The target is a STAS domain-containing protein from Planctomycetia, possibly a single domain of it.

Target sequence: MLNFTTSETGGVMIVSFEAVEEENLDWQFSRRDWLYKTIESREDGRFALDLTDVGYLASSEIGFLVTVKRRIDRRKGQLVLYGVAPYVLDIFRTMNLHKILEVADTRTAALARLRT

Starting minibinder: MGFTLIDLIKELLKILAQYVPDEEMKEKLKEIEKALEKGDKKEAKEILEEMYEEIEKSEYKNYSKGLAKFMLDMLEAIIFLVELMIEEEEKKKK

Backbone model:
Amino acid sequence: MLNFTTSETGGVMIVSFEAVEEENLDWQFSRRDWLYKTIESREDGRFALDLTDVGYLASSEIGFLVTVKRRIDRRKGQLVLYGVAPYVLDIFRTMNLHKILEVADTRTAALARLRT
Amino acid sequence: MGFTLIDLIKELLKILAQYVPDEEMKEKLKEIEKALEKGDKKEAKEILEEMYEEIEKSEYKNYSKGLAKFMLDMLEAIIFLVELMIEEEEKKKK
Repeated sequence: MLNFTTSETGGVMIVSFEAVEEENLDWQFSRRDWLYKTIESREDGRFALDLTDVGYLASSEIGFLVTVKRRIDRRKGQLVLYGVAPYVLDIFRTMNLHKILEVADTRTAALARLRT
Repeated sequence: MGFTLIDLIKELLKILAQYVPDEEMKEKLKEIEKALEKGDKKEAKEILEEMYEEIEKSEYKNYSKGLAKFMLDMLEAIIFLVELMIEEEEKKKK
């Protein structure tokens, strides 16, 4: 599963992910619920997802990112991913997920896209 | 062989099947997969939404609170992916 930390810069919330071995579903849900509530509190919110420390994504983790995107869209927000490993990017392109999970090459590029 | 959006959905259904504790829910997951294989995305979505409502209405009587919320989160993702496929199909018809 994915754990995360958050920070804010220039009105953009940055969510920095890391892969962890955690099987406690109550803990997993508590982390996800907090993130969803945070997203839902921000109409027109701007989010950057940092996957720099994520070398591989299991199918359930891709599903989680899809739900994050959906929750942001429902609040008319914006989402850009960065730090996406080439292997992960290839999977996204093969599944056509790049159409809904926008990926930028760098943190700077991601933040620039979110300002517009 | 490429990994497609339908392949992602099938993987999520398989993961979800490992967590549901009863045979009725497992059978619904099989019905969803069969509907998707026939190209009946609207039927698949209807069954997914039924599962979502059943788990949500159960108030966790049959599941731990954490497990129920995890299953609802996965169902939400699957429903969204199916909706994306329906939208793409309708755009091609226009």

Every structure and binding effect described here is a model prediction, not an experimental finding.

The first design swaps binder Glu11 to Tyr and Glu76 to Leu, and the model predicts severely impaired binding. In the starting design, Glu11 rests on target Ser59, while Glu76 lies against target Thr67 and forms salt bridges with Arg70 and Arg71. Leucine cannot pair with those charges, a likely cost, but with no reliable pose neither swap can be singled out. The starting design remains the parent sequence.

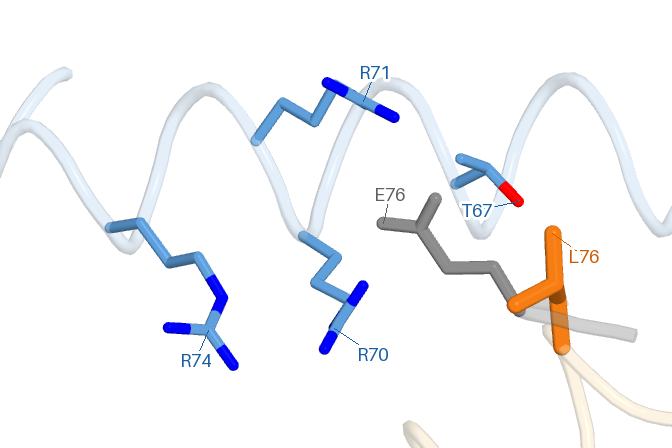
Binder Glu76 to Leu beside target Thr67, Arg70, Arg71 and Arg74, with the old side chain gray, the new one orange and target residues blue. Only one of the repeated predictions is pictured each time, with dashes for its possible hydrogen bonds; the text follows the consensus of the predictions, so the two can differ.

After binder Phe3 to Ile, Glu11 to Phe and Leu12 to Thr, the predicted interface is far less stable. Phe3 originally covers target Met95, Glu11 meets Ser59, and Leu12 sits over Ser59 and Gly63. Smaller side chains at 3 and 12 may leave that surface poorly covered, though the model finds no dependable pose to check this against. The swaps are dropped.

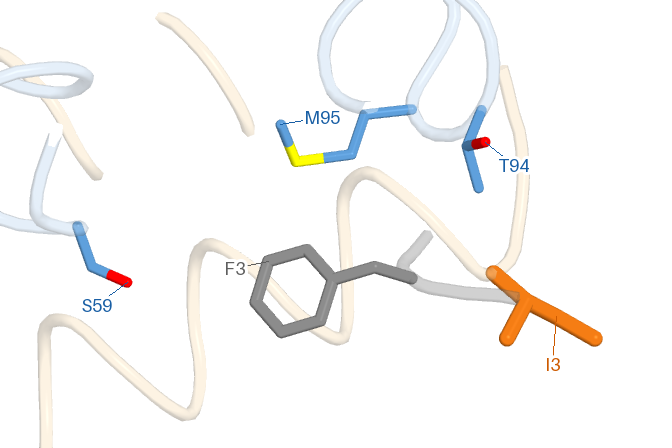
Binder Phe3 to Ile, overlaid on the earlier pose, near target Ser59, Thr94 and Met95.

With Tyr19 to Arg, Lys69 to Phe and Leu84 to Val, the binder is predicted to grip the target far better. Arg19 keeps the contact with target Leu25, and Val84 the one with Ile100. Binder Lys69 reaches only target Phe29, whereas Phe69 also lies against Arg32, Asp33 and Tyr36. A ring settling between aromatic neighbors is an attractive explanation, although it is not tested alone. All three swaps enter the parent sequence.

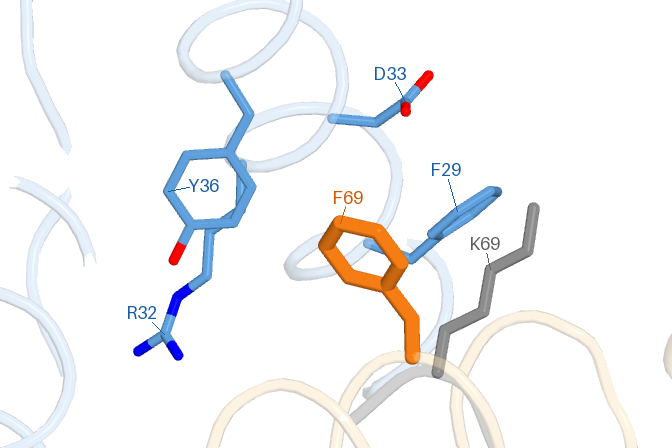
Binder Lys69 to Phe with target Phe29, Arg32, Asp33 and Tyr36.

As I read the prediction, binder Arg19 to Leu, Asp73 to Glu and Leu81 to Phe add up to a large loss for binding. Glu73 retains the salt bridge to target Arg32 and the hydrogen bond to Tyr36 while reaching Phe64, and Phe81 adds target Leu97 to its Val66 contact. However, Leu19 lets go of target Leu25, binder Ile15 leaves target Ser60, and binder Gly66 loses its backbone hydrogen bond to target Asp26. The bulkier residues may nudge the binder out of place. None is kept.

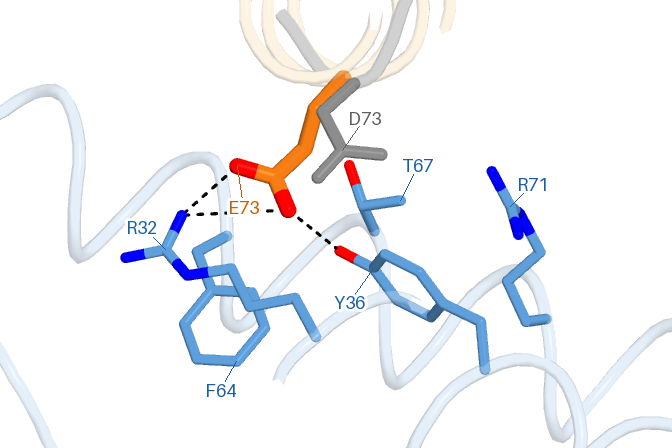
Binder Asp73 to Glu among target Arg32, Tyr36, Phe64, Thr67 and Arg71.

For binder Leu8 to Thr, the model predicts impaired binding. Leucine nestles against target Ile62 and Met95; threonine stays on Met95 and hydrogen-bonds to its backbone but misses Ile62. Binder Ala77 gains target Val66, yet the binder's Ile15, Arg19 and Phe70 lose their hold on target Ser60 or Leu25. A polar bond seems a poor trade for hydrophobic bulk here, and Leu8 stays.

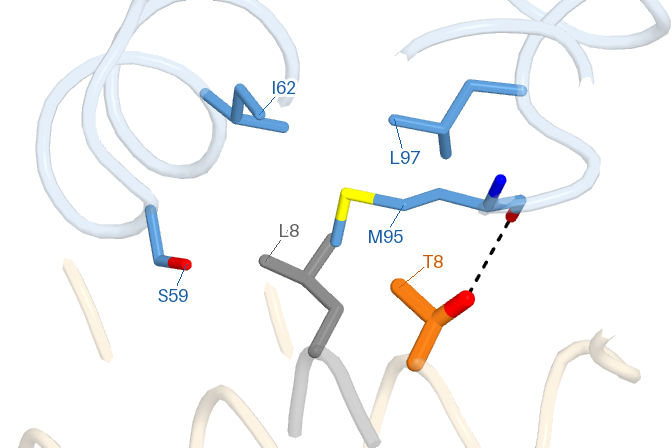
Binder Leu8 to Thr near target Ser59, Ile62, Met95 and Leu97.

The modelled interface after binder Leu12 to Met is about as stable as before. Methionine keeps target Ser59 but gives up Gly63, and binder Met74 replaces Ile15 against target Ser60. Another nonpolar chain of similar size apparently serves, but the parent sequence keeps leucine.

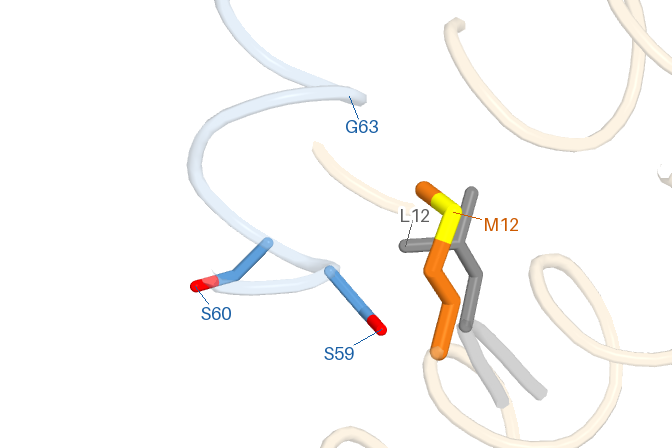
Binder Leu12 to Met over target Ser59, Ser60 and Gly63.

With Met1 to His and Asp73 to Thr, the binder is expected to grip the target better. His1 only grazes target Asn96, where methionine has no lasting contact. Thr73 gives up the aspartate's bonds to target Arg32 and Tyr36, keeping the backbone hydrogen bond with Thr67. Meanwhile, binder Leu8 gains target Leu97, Met74 gains Ser60, and Ala77 gains Val66. Closer packing may outweigh the lost salt bridge, though the credit cannot be divided. Both swaps are carried forward.

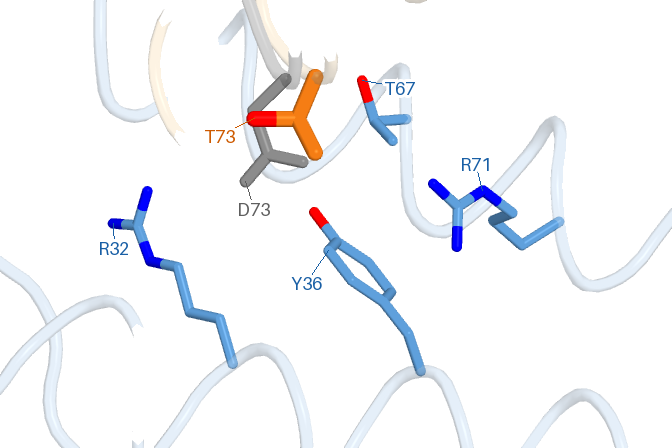
Binder Asp73 to Thr with target Arg32, Tyr36, Thr67 and Arg71.

Binder Lys65 to His with Met74 to Glu is, to my eye, a large predicted loss. His65 abandons target Phe29, and Glu74 leaves target Ser60 to merely brush Arg32. Binder Thr73 and Glu76 also lose contacts with target Thr67, as does binder Leu8 with target Leu97. A charge at 74 may disrupt a nonpolar fit, but the shortened residue at 65 could matter too. Both are discarded.

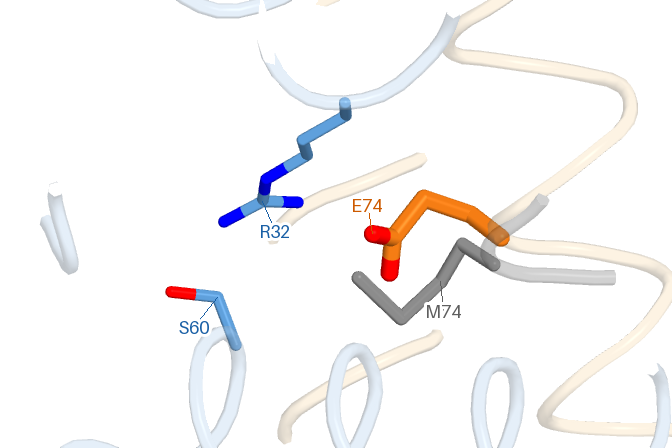
Binder Met74 to Glu near target Arg32 and Ser60.

Model output for binder Phe70 to Leu, Thr73 to Ala and Leu81 to Phe points to greatly impaired binding. The original residues meet target Leu25, Thr67 and Val66, respectively, and no trustworthy pose emerges for their replacements. Phe81 again accompanies a steep drop, which suggests crowding without establishing it. The parent sequence is unchanged.

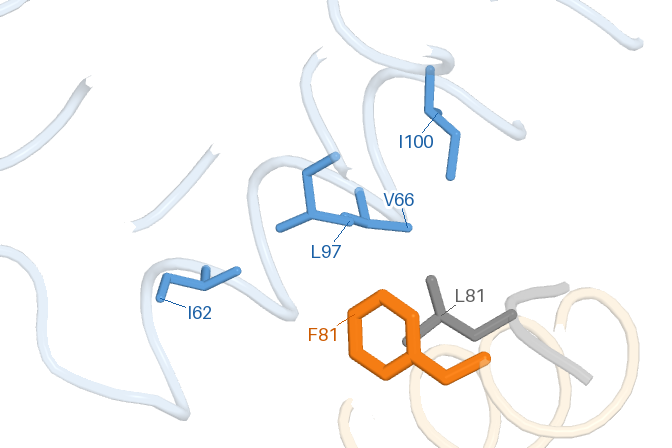
Binder Leu81 to Phe near target Ile62, Val66, Leu97 and Ile100.

After binder Leu12 to Arg, Lys65 to Met and Ala77 to Ser, the computed interface is much less stable. In the parent sequence, Lys65 leans on target Phe29, Leu12 and Ala77 both cover target Gly63, and Ala77 also meets Val66. Charged or polar groups could be hard to bury over the glycine, but without a credible pose this is conjecture. These swaps are set aside.

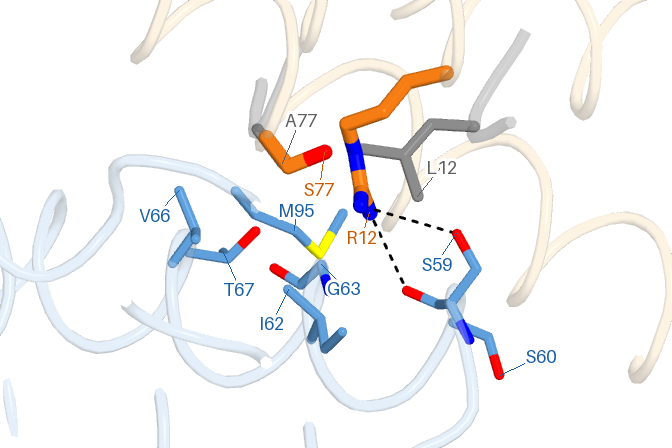
Binder Ala77 to Ser and Leu12 to Arg around target Ser59, Gly63, Val66 and Thr67.

With Glu11 to Arg, the binder's predicted grip is about the same. Glutamate only skims target Ser59 in this parent sequence, while arginine lies along Ser59 and Met95. Since reversing the charge changes little, its sign seems unimportant here. Glu11 is retained.

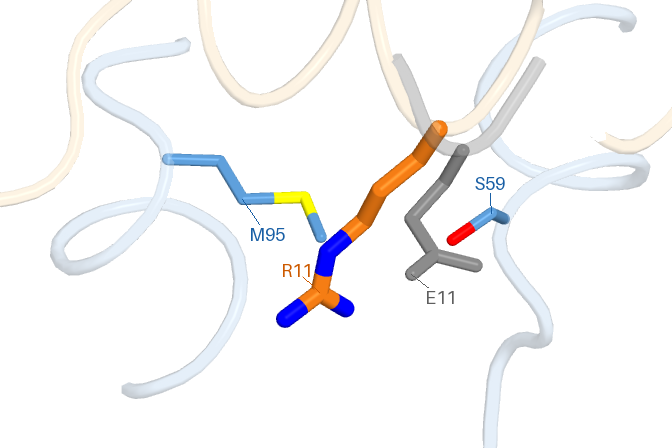
Binder Glu11 to Arg beside target Ser59 and Met95.

On the model's evidence, I see binder Met74 to Leu as a large gain for binding. Both residues sit on target Ser60, so the visible changes are among the neighbors: binder Phe70 now reaches Ser60 too, and binder Thr73 hydrogen-bonds to target Tyr36 and touches Phe64. The shorter, branched leucine probably seats the binder's fourth helix more snugly. It joins the parent sequence.

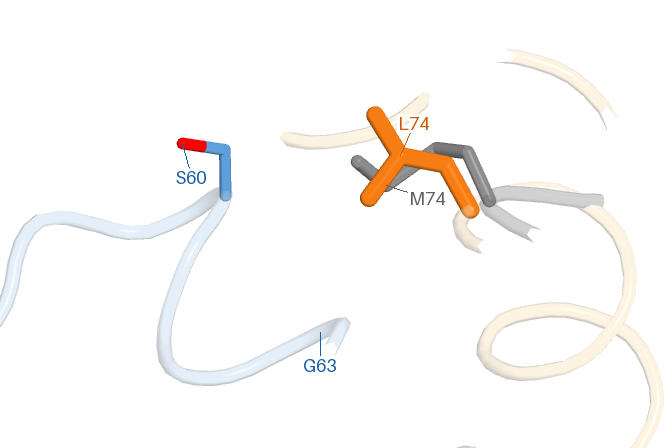
Binder Met74 to Leu against target Ser60 and Gly63.

For binder Glu50 to Lys and Phe80 to Tyr, predicted binding is essentially unaltered. Position 50 has no steady contact either way. Tyr80 keeps target Val66 and Arg70 and gains a hydrogen bond to the target's Asp73, but loses the target's Lys69 and Ile100. Polar gain and packing loss may cancel, and neither swap is adopted.

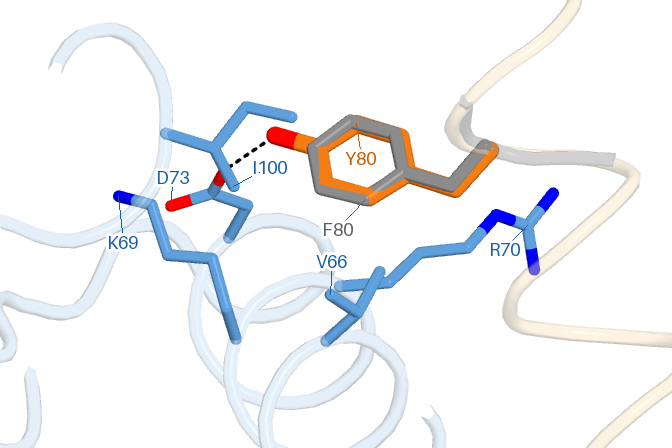
Binder Phe80 to Tyr among target Val66, Lys69, Arg70, Asp73 and Ile100.

The interface after binder Glu11 to Ser is predicted to be far less stable. Serine hydrogen-bonds to target Ser59 instead of lying against it. Binder Arg19 regains target Leu25, but binder Phe70 leaves target Ser60, and binder Thr73 loses target Phe64 and its bond to Tyr36, though it still touches that ring. Given the arginine result, a long, flexible side chain may be what counts, although the local contact hardly explains so large a drop. Glu11 stays.

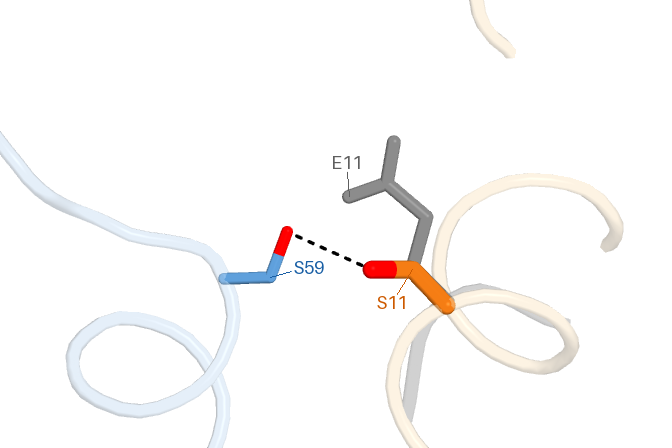
Binder Glu11 to Ser next to target Ser59.

With Gly2 to Pro, Asn62 to Gly and Ala68 to Lys, the binder is modelled to grip about as well as before. None of these positions, two in loops and one in the fourth helix, steadily touches the target before or after. The parent sequence stands.

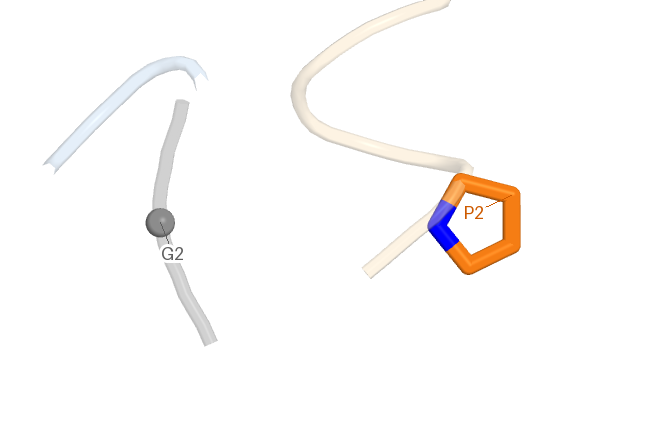
Binder Gly2 to Pro, with the old binder overlaid on the new pose and no target residue close enough to draw.

I read binder Leu5 to Met as a predicted non-event for binding. Methionine keeps the contact with target Asn96 and extends to Ile100, but the extra reach brings no evident benefit, perhaps because flexibility offsets it. Leu5 remains.

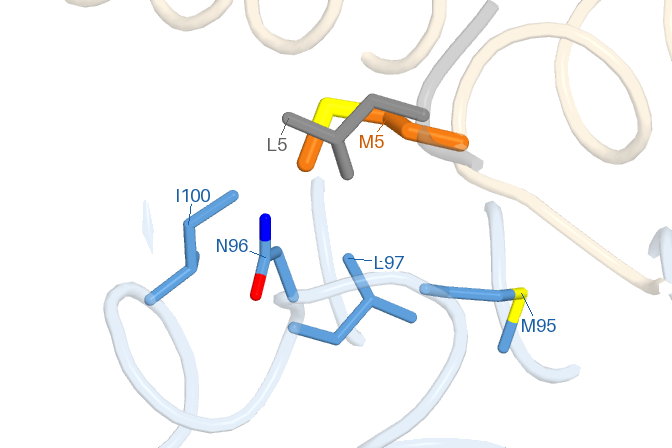
Binder Leu5 to Met near target Met95, Asn96, Leu97 and Ile100.

For binder Gly2 to Pro alone, the model predicts practically unaltered binding. Neither residue engages the target, so stiffening this loop appears to matter little. The swap is not kept.

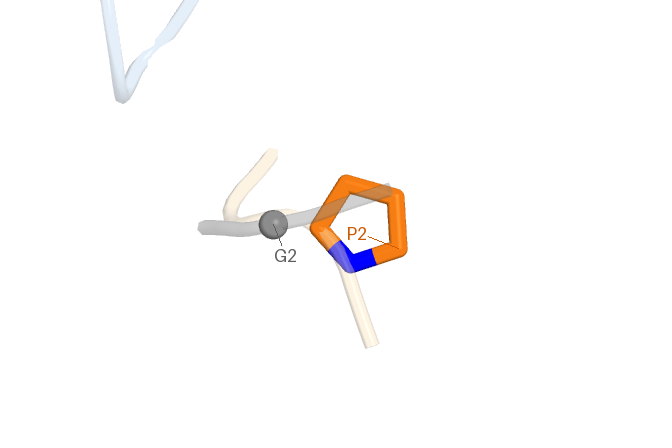
Binder Gly2 to Pro, with no target residue near enough to be drawn.

The best design overall carries Met1 to His, Tyr19 to Arg, Lys69 to Phe, Asp73 to Thr, Met74 to Leu and Leu84 to Val. It is predicted to bind far better than the starting design, with a confidently modelled interface.

Final sequence: HGFTLIDLIKELLKILAQRVPDEEMKEKLKEIEKALEKGDKKEAKEILEEMYEEIEKSEYKNYSKGLAFFMLTLLEAIIFLVEVMIEEEEKKKK

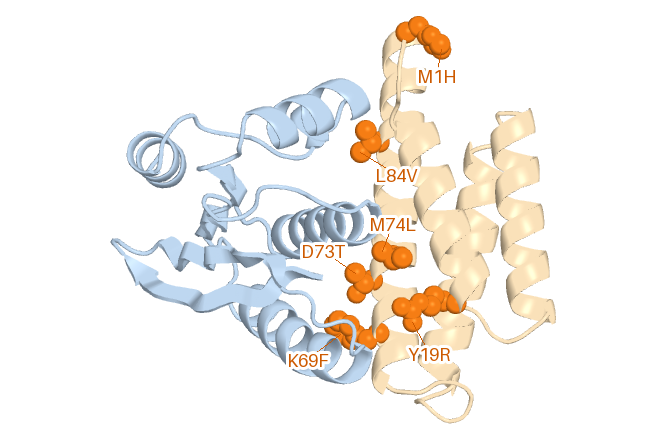
The final complex, with the target pale blue, the binder pale orange and side chains that differ from the start as orange spheres.

The predictions favor close, largely nonpolar packing from the binder's first and fourth helices. The clearest preferences are binder Leu74 on target Ser60, Leu8 against target Ile62, Met95 and Leu97, and a long side chain such as Glu or Arg at binder position 11, beside target Ser59. Leu or Met suits binder positions 5 and 12.

Other features have support only from combined swaps or modelled contacts: binder Phe69 between target Phe29 and Tyr36, a compact Thr73 by target Thr67, Ala77 over target Gly63, and acidic Glu76 facing target Arg70 and Arg71. The binder's Phe3, Phe70, Phe80, Leu81 and Val84 add hydrophobic cover.

The predictions argue against short polar residues at binder positions 8 and 11, even when they make a hydrogen bond. More tentatively, they disfavor a charge at 12 or 74, an aromatic ring at 11 or 81, and removing the acid at 76.